The target is an HMA domain-containing protein.

Target sequence: MSTVTTTYKVSGMTCGHCEGAVTEEISRIEGVSSVKAVAASGEVTVTSAADLDDAAVREAVDEAGYELVGRA

Starting minibinder sequence: SLLNARRDIRRARRVIRRARRYLERMRREAAESGNASAEYLADIRAAQHLLRVMRKKLREARRNPGLARKHERFVVKQARRIRAWLAPD

A model of the two together, with the target as the first chain:
Amino acid sequence: MSTVTTTYKVSGMTCGHCEGAVTEEISRIEGVSSVKAVAASGEVTVTSAADLDDAAVREAVDEAGYELVGRA
Amino acid sequence: SLLNARRDIRRARRVIRRARRYLERMRREAAESGNASAEYLADIRAAQHLLRVMRKKLREARRNPGLARKHERFVVKQARRIRAWLAPD
Repeated sequence: MSTVTTTYKVSGMTCGHCEGAVTEEISRIEGVSSVKAVAASGEVTVTSAADLDDAAVREAVDEAGYELVGRA
Repeated sequence: SLLNARRDIRRARRVIRRARRYLERMRREAAESGNASAEYLADIRAAQHLLRVMRKKLREARRNPGLARKHERFVVKQARRIRAWLAPD
């Protein structure tokens, strides 16, 4: 199995619904197989078939209403 | 067109106003009940955050009408999330 796991730092998440919104938007990116967003730490762990374009992740996070800080 | 952008901006403003009123009503009802969970109060704070972002998007659309349709759609999406998060169950 050849997958990539990348952890991002996202600001503005405060609750389970925030995690859900971020998860929903990132899951729409082609090649993403799993997303785990943790509001308490601001960390979002993404598993994908190949390395993701940071711009695509940034757009997804913005669409959810939050801000991508960068890679953790 | 500019007419379409103005329409989209007006719609976004109305959606934001309704979401703000809804959020204020839900906050008031939670305070009056005295029984709102810590999780629900956190949901109110998360909704307040989204409202601030919606207002920022509206300001951007006013400065750049080319963003009006995109930001109207964003505002509508976030308003639906706020209602779903705070709906009584």

Every structure here is modelled, and every statement about binding is a prediction drawn from those models rather than a measurement.

## Variant 1: K77->E

Carrying K77->E, the binder is probably much weaker than the baseline, which is the starting design. In the baseline, K77 on the binder's third helix forms salt bridges with target E25 and E63. With glutamate there, the complex cannot be modelled reliably. The charge reversal likely replaces attraction to these acidic residues with repulsion, and K77 is kept.

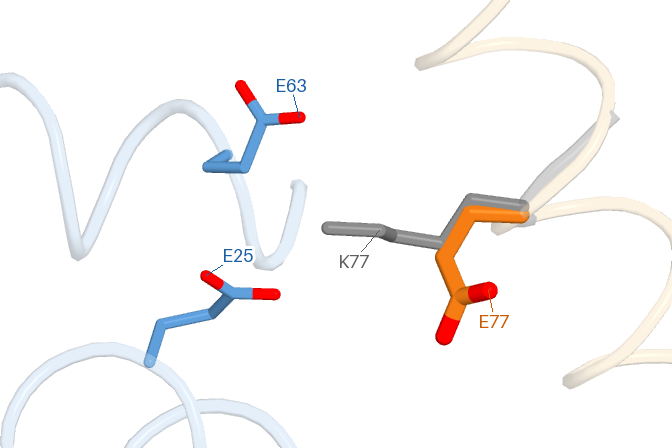
K77->E beside target E25 and E63, with the old side chain in gray, the new one in orange and target residues in blue. Throughout, dashed lines are the polar contacts of just the one model drawn; the text goes by what most predictions agree on, which may be fewer bonds.

## Variant 2: Q78->H

Introduced into the baseline, Q78->H produces a large loss in predicted binding. Binder Q78, in helix 3, hydrogen-bonds to the backbone of target E63. Histidine keeps that bond and also rests against target A64. Nearby, binder K77 gains a hydrogen bond to the E63 backbone while binder R81 loses its own. This exchange does not readily account for so large a loss. Q78 stays.

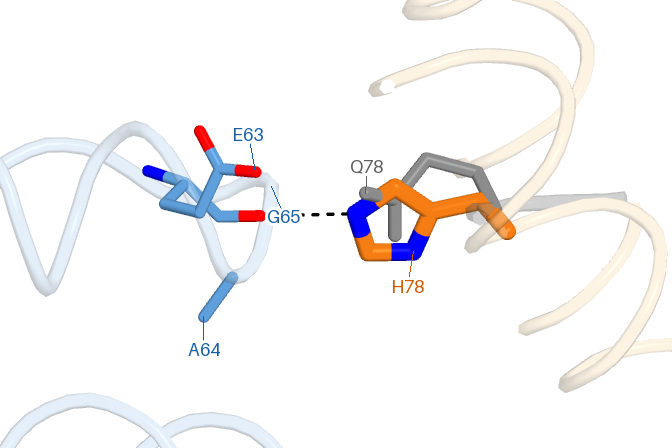
Q78->H with target E63, A64 and G65.

## Variant 3: A46->Y

Between A46->Y and the baseline, the predicted advantage in binding lies heavily with the baseline. Binder A46, in helix 2, only grazes target T14, C15 and C18, and the tyrosine variant finds no dependable placement on the target. There may be too little room for an aromatic ring so close to the target's T14–C15 loop. Alanine is retained.

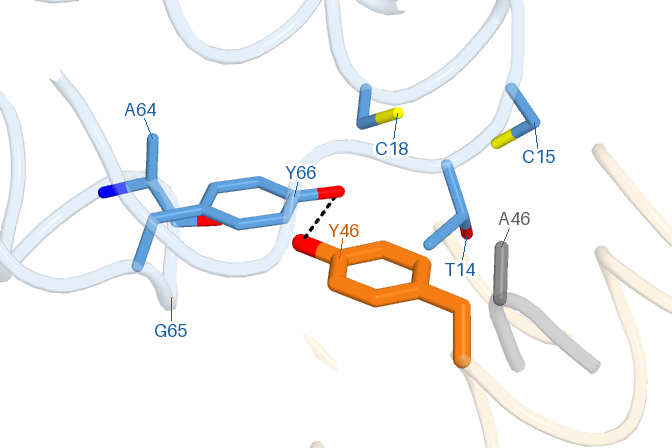
A46->Y with target T14, C15, C18, A64, G65 and Y66.

## Variant 4: Q78->L

Q78->L, compared with the baseline, is predicted to reduce affinity sharply. Leucine cannot make glutamine's hydrogen bond to the target E63 backbone and only brushes target A64. Binder R81 gains contact with A64, including a backbone hydrogen bond, but loses target A21 and its salt bridge to E24. Binder F74 also leaves target G65. Since histidine kept the E63 bond and still fared poorly, glutamine's shape may matter as well as its polarity. The mutation is discarded.

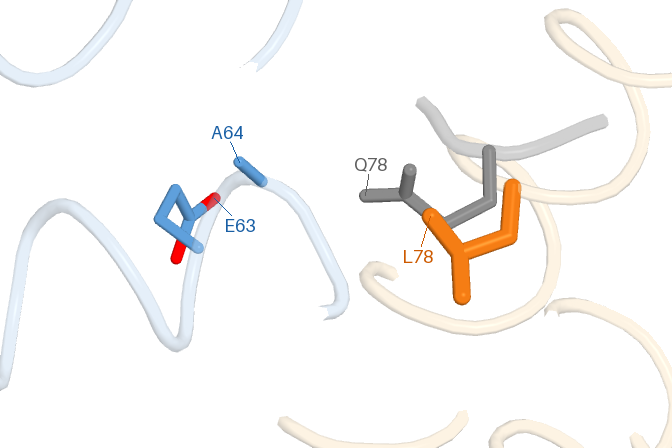
Q78->L with target E63 and A64.

## Variant 5: L50->Q/W85->Y

If L50->Q/W85->Y is made, binding is likely to be far poorer. In binder helix 2, Q50 keeps leucine's contact with target G65 and adds a hydrogen bond to target Y66. In helix 3, Y85 lies against target H17 as tryptophan did. However, binder Q78 loses its bond to the target E63 backbone. The new hydrogen bond apparently does not compensate for what is disturbed, though neither mutation can be blamed individually. The baseline stands.

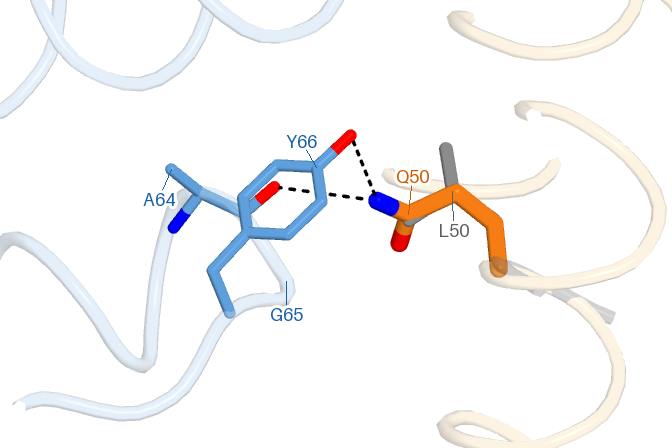
L50->Q with target A64, G65 and Y66.

## Variant 6: H49->I/Q78->Y

Once H49->I/Q78->Y is introduced, the binder is expected to hold the target much more loosely. Binder H49, in helix 2, hydrogen-bonds to the backbone of target G65 and leans on Y66, while binder Q78 bonds to the backbone of target E63. The variant's position on the target is uncertain. Isoleucine has no side-chain hydrogen-bonding group and tyrosine is much bulkier than glutamine, so either could upset this recognition of the target backbone. Neither is kept.

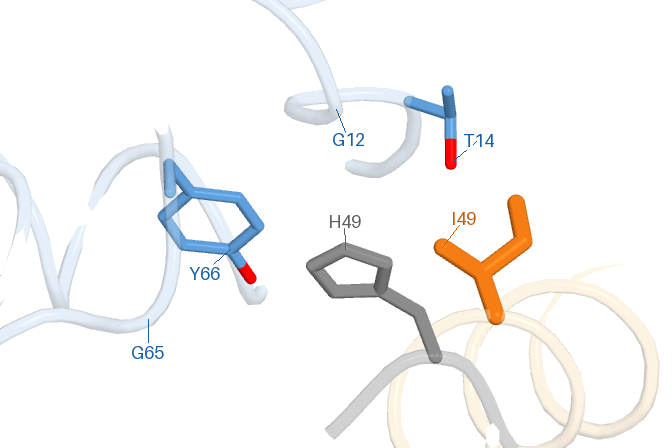
H49->I with target G12, T14, G65 and Y66.

## Variant 7: F74->L/R81->E

Carrying F74->L/R81->E, the binder is probably far weaker than the baseline. Both positions lie in binder helix 3. F74 covers target E63 and G65. R81 rests on target A21, forms salt bridges with E24 and E25, and hydrogen-bonds to the E63 backbone. No trustworthy complex emerges for the variant. Placing glutamate among the target's glutamates is a plausible cause, but the effect of leucine cannot be separated out. Both are dropped.

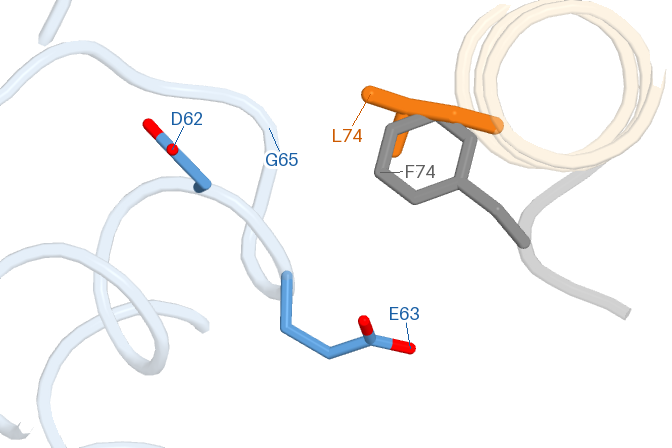
F74->L with target D62, E63 and G65.

## Variant 8: R81->I

Introduced alone into the baseline, R81->I produces a steep loss in predicted binding. The modelled complex becomes unreliable. Isoleucine offers a nonpolar surface that might suit target A21, but it cannot replace arginine's salt bridges to target E24 and E25 or its bond to the E63 backbone. Losing arginine's charge and reach thus seems costly even without introducing a repelling charge. R81 remains.

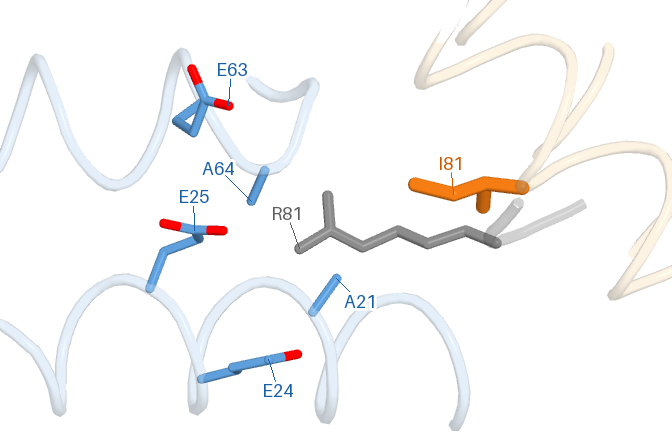
R81->I with target A21, E24, E25, E63 and A64.

## Variant 9: D43->S

Between D43->S and the baseline, the predicted advantage in binding goes to the variant. Binder D43, in helix 2, lies against target H17 without a hydrogen bond, whereas serine forms one. The small hydroxyl side chain seems better placed to engage the imidazole ring, and removing a negative charge may also help against an acidic target surface. This variant becomes the baseline.

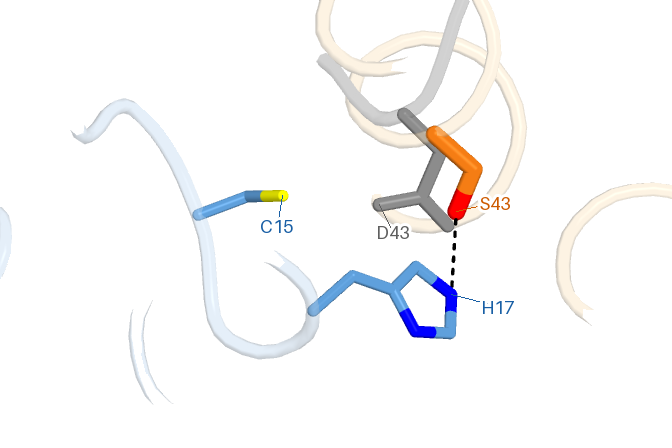
D43->S with target C15 and H17.

## Variant 10: L50->Y

L50->Y, compared with the new baseline, is predicted to reduce affinity greatly. With S43 in place, binder L50 makes only glancing contact with target A64, G65 and Y66. Tyrosine might seem able to extend that contact, yet the variant has no well-defined binding position. The ring may fit poorly against this stretch of the target, where helix gives way to loop. Leucine is kept.

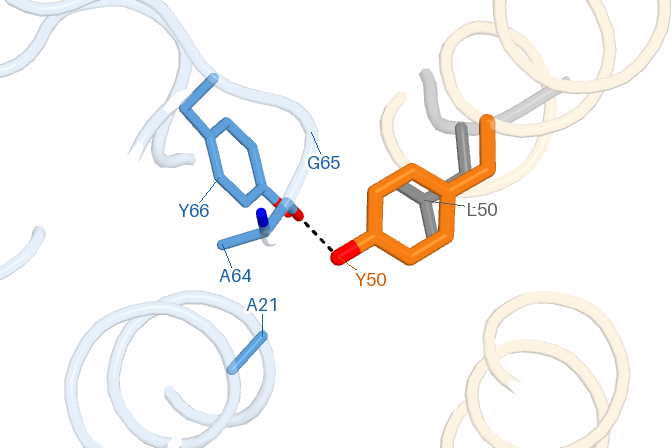
L50->Y with target A21, A64, G65 and Y66.

## Variant 11: L50->T

If L50->T is made, binding is likely to be much poorer. Threonine retains a faint contact with target Y66 but loses leucine's light contacts with A64 and G65. It is shorter, more polar and less favorable in a helix. As both larger and smaller residues fare badly, leucine's particular shape may matter more than its sparse contacts suggest. The baseline is unchanged.

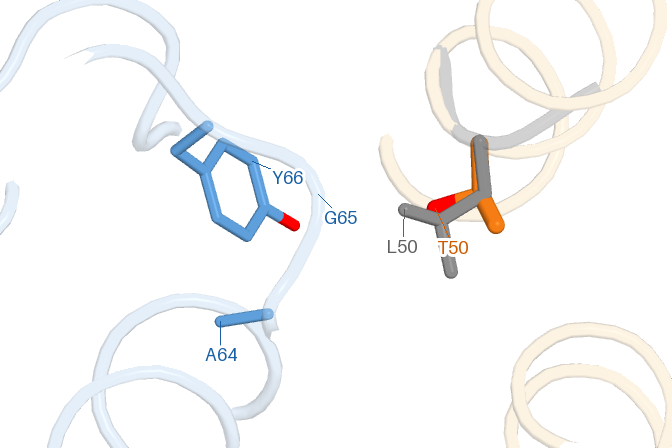
L50->T with target A64, G65 and Y66.

## Variant 12: A46->G/W85->R

Once A46->G/W85->R is introduced, the binder is expected to bind far more loosely. The backbone of binder G46 hydrogen-bonds to target T14, where alanine made only light contact. Binder R85 takes over tryptophan's contact with target H17, and binder L50 settles onto target G65. These contacts do not explain the loss. Glycine may destabilize helix 2, or arginine may be a poor substitute for the broad indole ring. Neither mutation is carried forward.

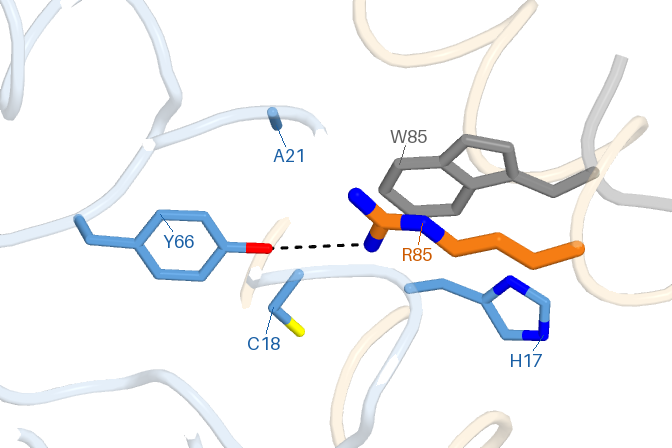
W85->R with target H17, C18, A21 and Y66.

## Variant 13: A46->S/R81->N

Carrying A46->S/R81->N, the binder is probably much weaker than the baseline. The model cannot place it on the target with any certainty. Serine adds a hydroxyl where binder A46 skims target T14, C15 and C18. Asparagine is short and neutral, unable to reproduce the salt bridges from binder R81 to target E24 and E25. Losing arginine could suffice, as R81->I suggests, so serine's own effect is unknown. Both are set aside.

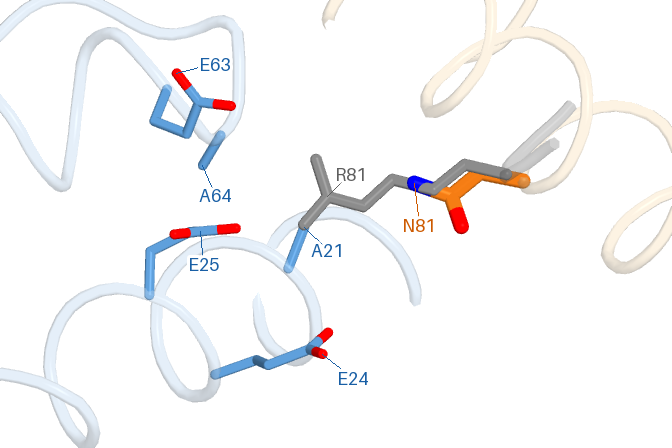
R81->N with target A21, E24, E25, E63 and A64.

## Variant 14: K77->A

Introduced into the baseline, K77->A produces a major loss in predicted binding. The salt bridges from binder K77 to target E25 and E63 disappear, and alanine makes no persistent contact with the target. Alanine suits a helix and brings no opposing charge. Together with K77->E, this implies that lysine's attraction to the acidic patch is itself valuable. K77 is retained.

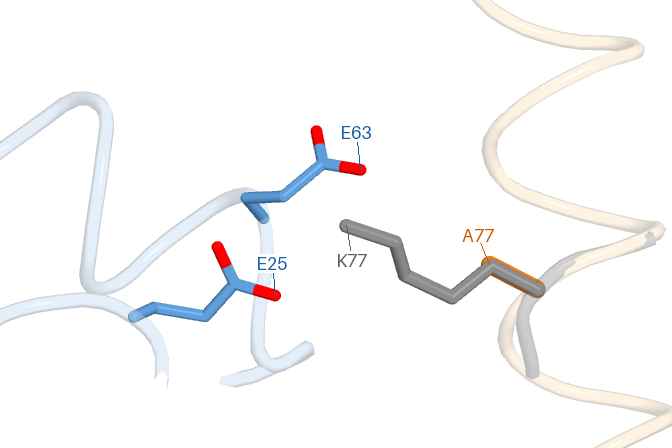
K77->A with target E25 and E63.

## Variant 15: S43->R/R81->E

Between S43->R/R81->E and the baseline, predicted binding strongly favors the baseline. The variant yields no credible docked arrangement. A long arginine replaces the binder serine that hydrogen-bonds to target H17, and glutamate at binder position 81 again faces target E24 and E25. Every replacement of R81 tried has fared badly, so the result says little about R43 itself. S43 and R81 stay.

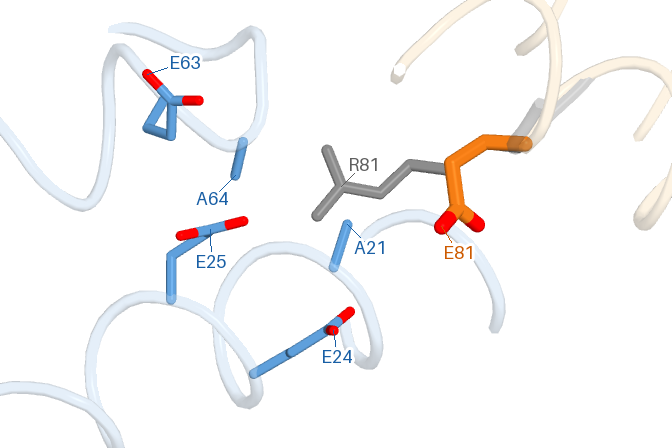
R81->E with target A21, E24, E25, E63 and A64, the variant being overlaid on the earlier design's pose.

## Variant 16: L50->I/W85->K

L50->I/W85->K, compared with the baseline, is predicted to reduce affinity substantially. The light contacts of binder L50 with target A64, G65 and Y66, and the contact of binder W85 with target H17, give way to an uncertain complex. Isoleucine keeps leucine's size but branches closer to the backbone, while lysine offers no ring to lay against histidine. Either change could be responsible, and neither is kept.

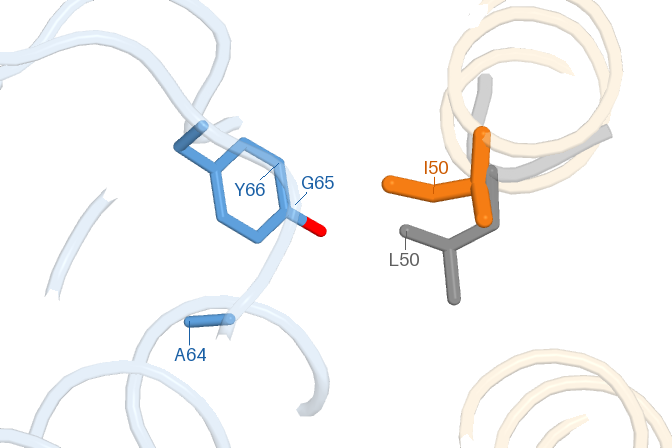
L50->I with target A64, G65 and Y66.

## Variant 17: K57->W/F74->R

If K57->W/F74->R is made, binding is likely to be better. In binder helix 2, K57 gives up its salt bridge to target D62, and tryptophan instead lies against target G65, whose lack of a side chain leaves room for a flat ring. In helix 3, F74 had covered target E63 and G65. Its replacement, R74, forms salt bridges with target E59 and E63 and runs along D62 and E63. Binder R81 loses its bond to the E63 backbone but keeps its salt bridges.

The two positions effectively trade roles, so that an aromatic ring still covers G65 and a positive charge still meets the acidic helix. That arrangement may explain the gain, but neither mutation was tested alone. Both are adopted.

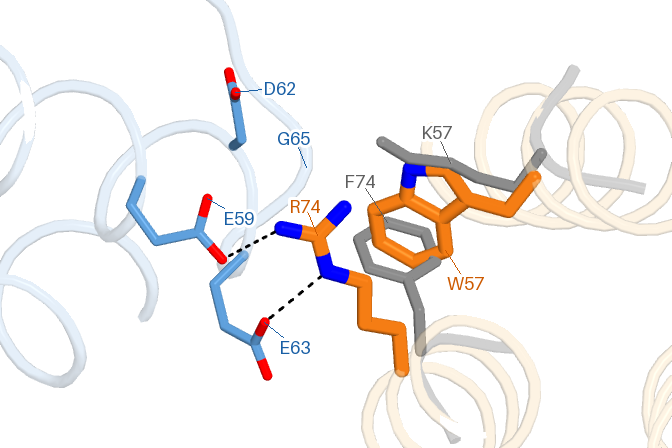
K57->W/F74->R with target E59, D62, E63 and G65.

## Final design and target preferences

The best design overall carries D43->S/K57->W/F74->R. It is predicted to bind far better than the starting design, and its interface is modelled with confidence.

Final sequence: SLLNARRDIRRARRVIRRARRYLERMRREAAESGNASAEYLASIRAAQHLLRVMRKWLREARRNPGLARKHERRVVKQARRIRAWLAPD

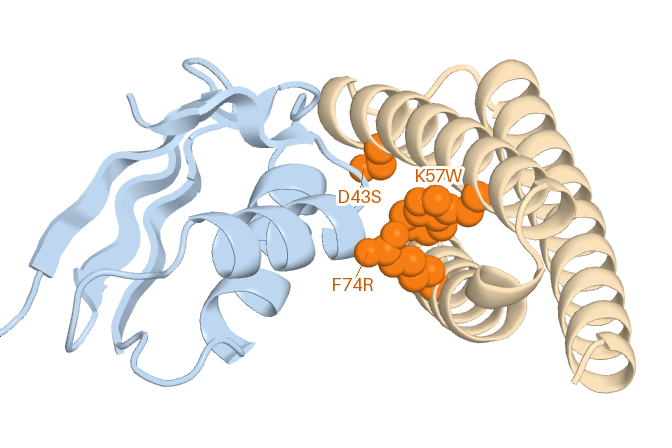
The whole final complex, with the target in pale blue, the binder in pale orange and side chains that differ from the start as orange spheres.

Above all, the predictions favor long, positively charged side chains along binder helix 3, facing the target's acidic helices. Binder K70 pairs with target E59, R74 with E59 and E63, K77 with E25 and E63, and R81 with E24 and E25. Single mutations support the importance of K77 and R81 most directly, and neutral or acidic replacements there are best avoided.

Around target E63 to Y66, the models favor well-fitted hydrogen bonds and nonpolar cover. Binder Q78 and H49 bond to the backbones of target E63 and G65, respectively, while binder V53 and W57 lie over G65. At target H17, they favor a small hydroxyl residue at binder position 43, alongside the ring of W85. The evidence for H49, W57, R74 and W85 comes only from paired mutations and modelled contacts.

The predictions also favor leaving binder A46 and L50 alone, and especially avoiding tyrosine at either. A lightly touching residue is not necessarily free to change, and an added hydrogen bond does not by itself signal better predicted binding.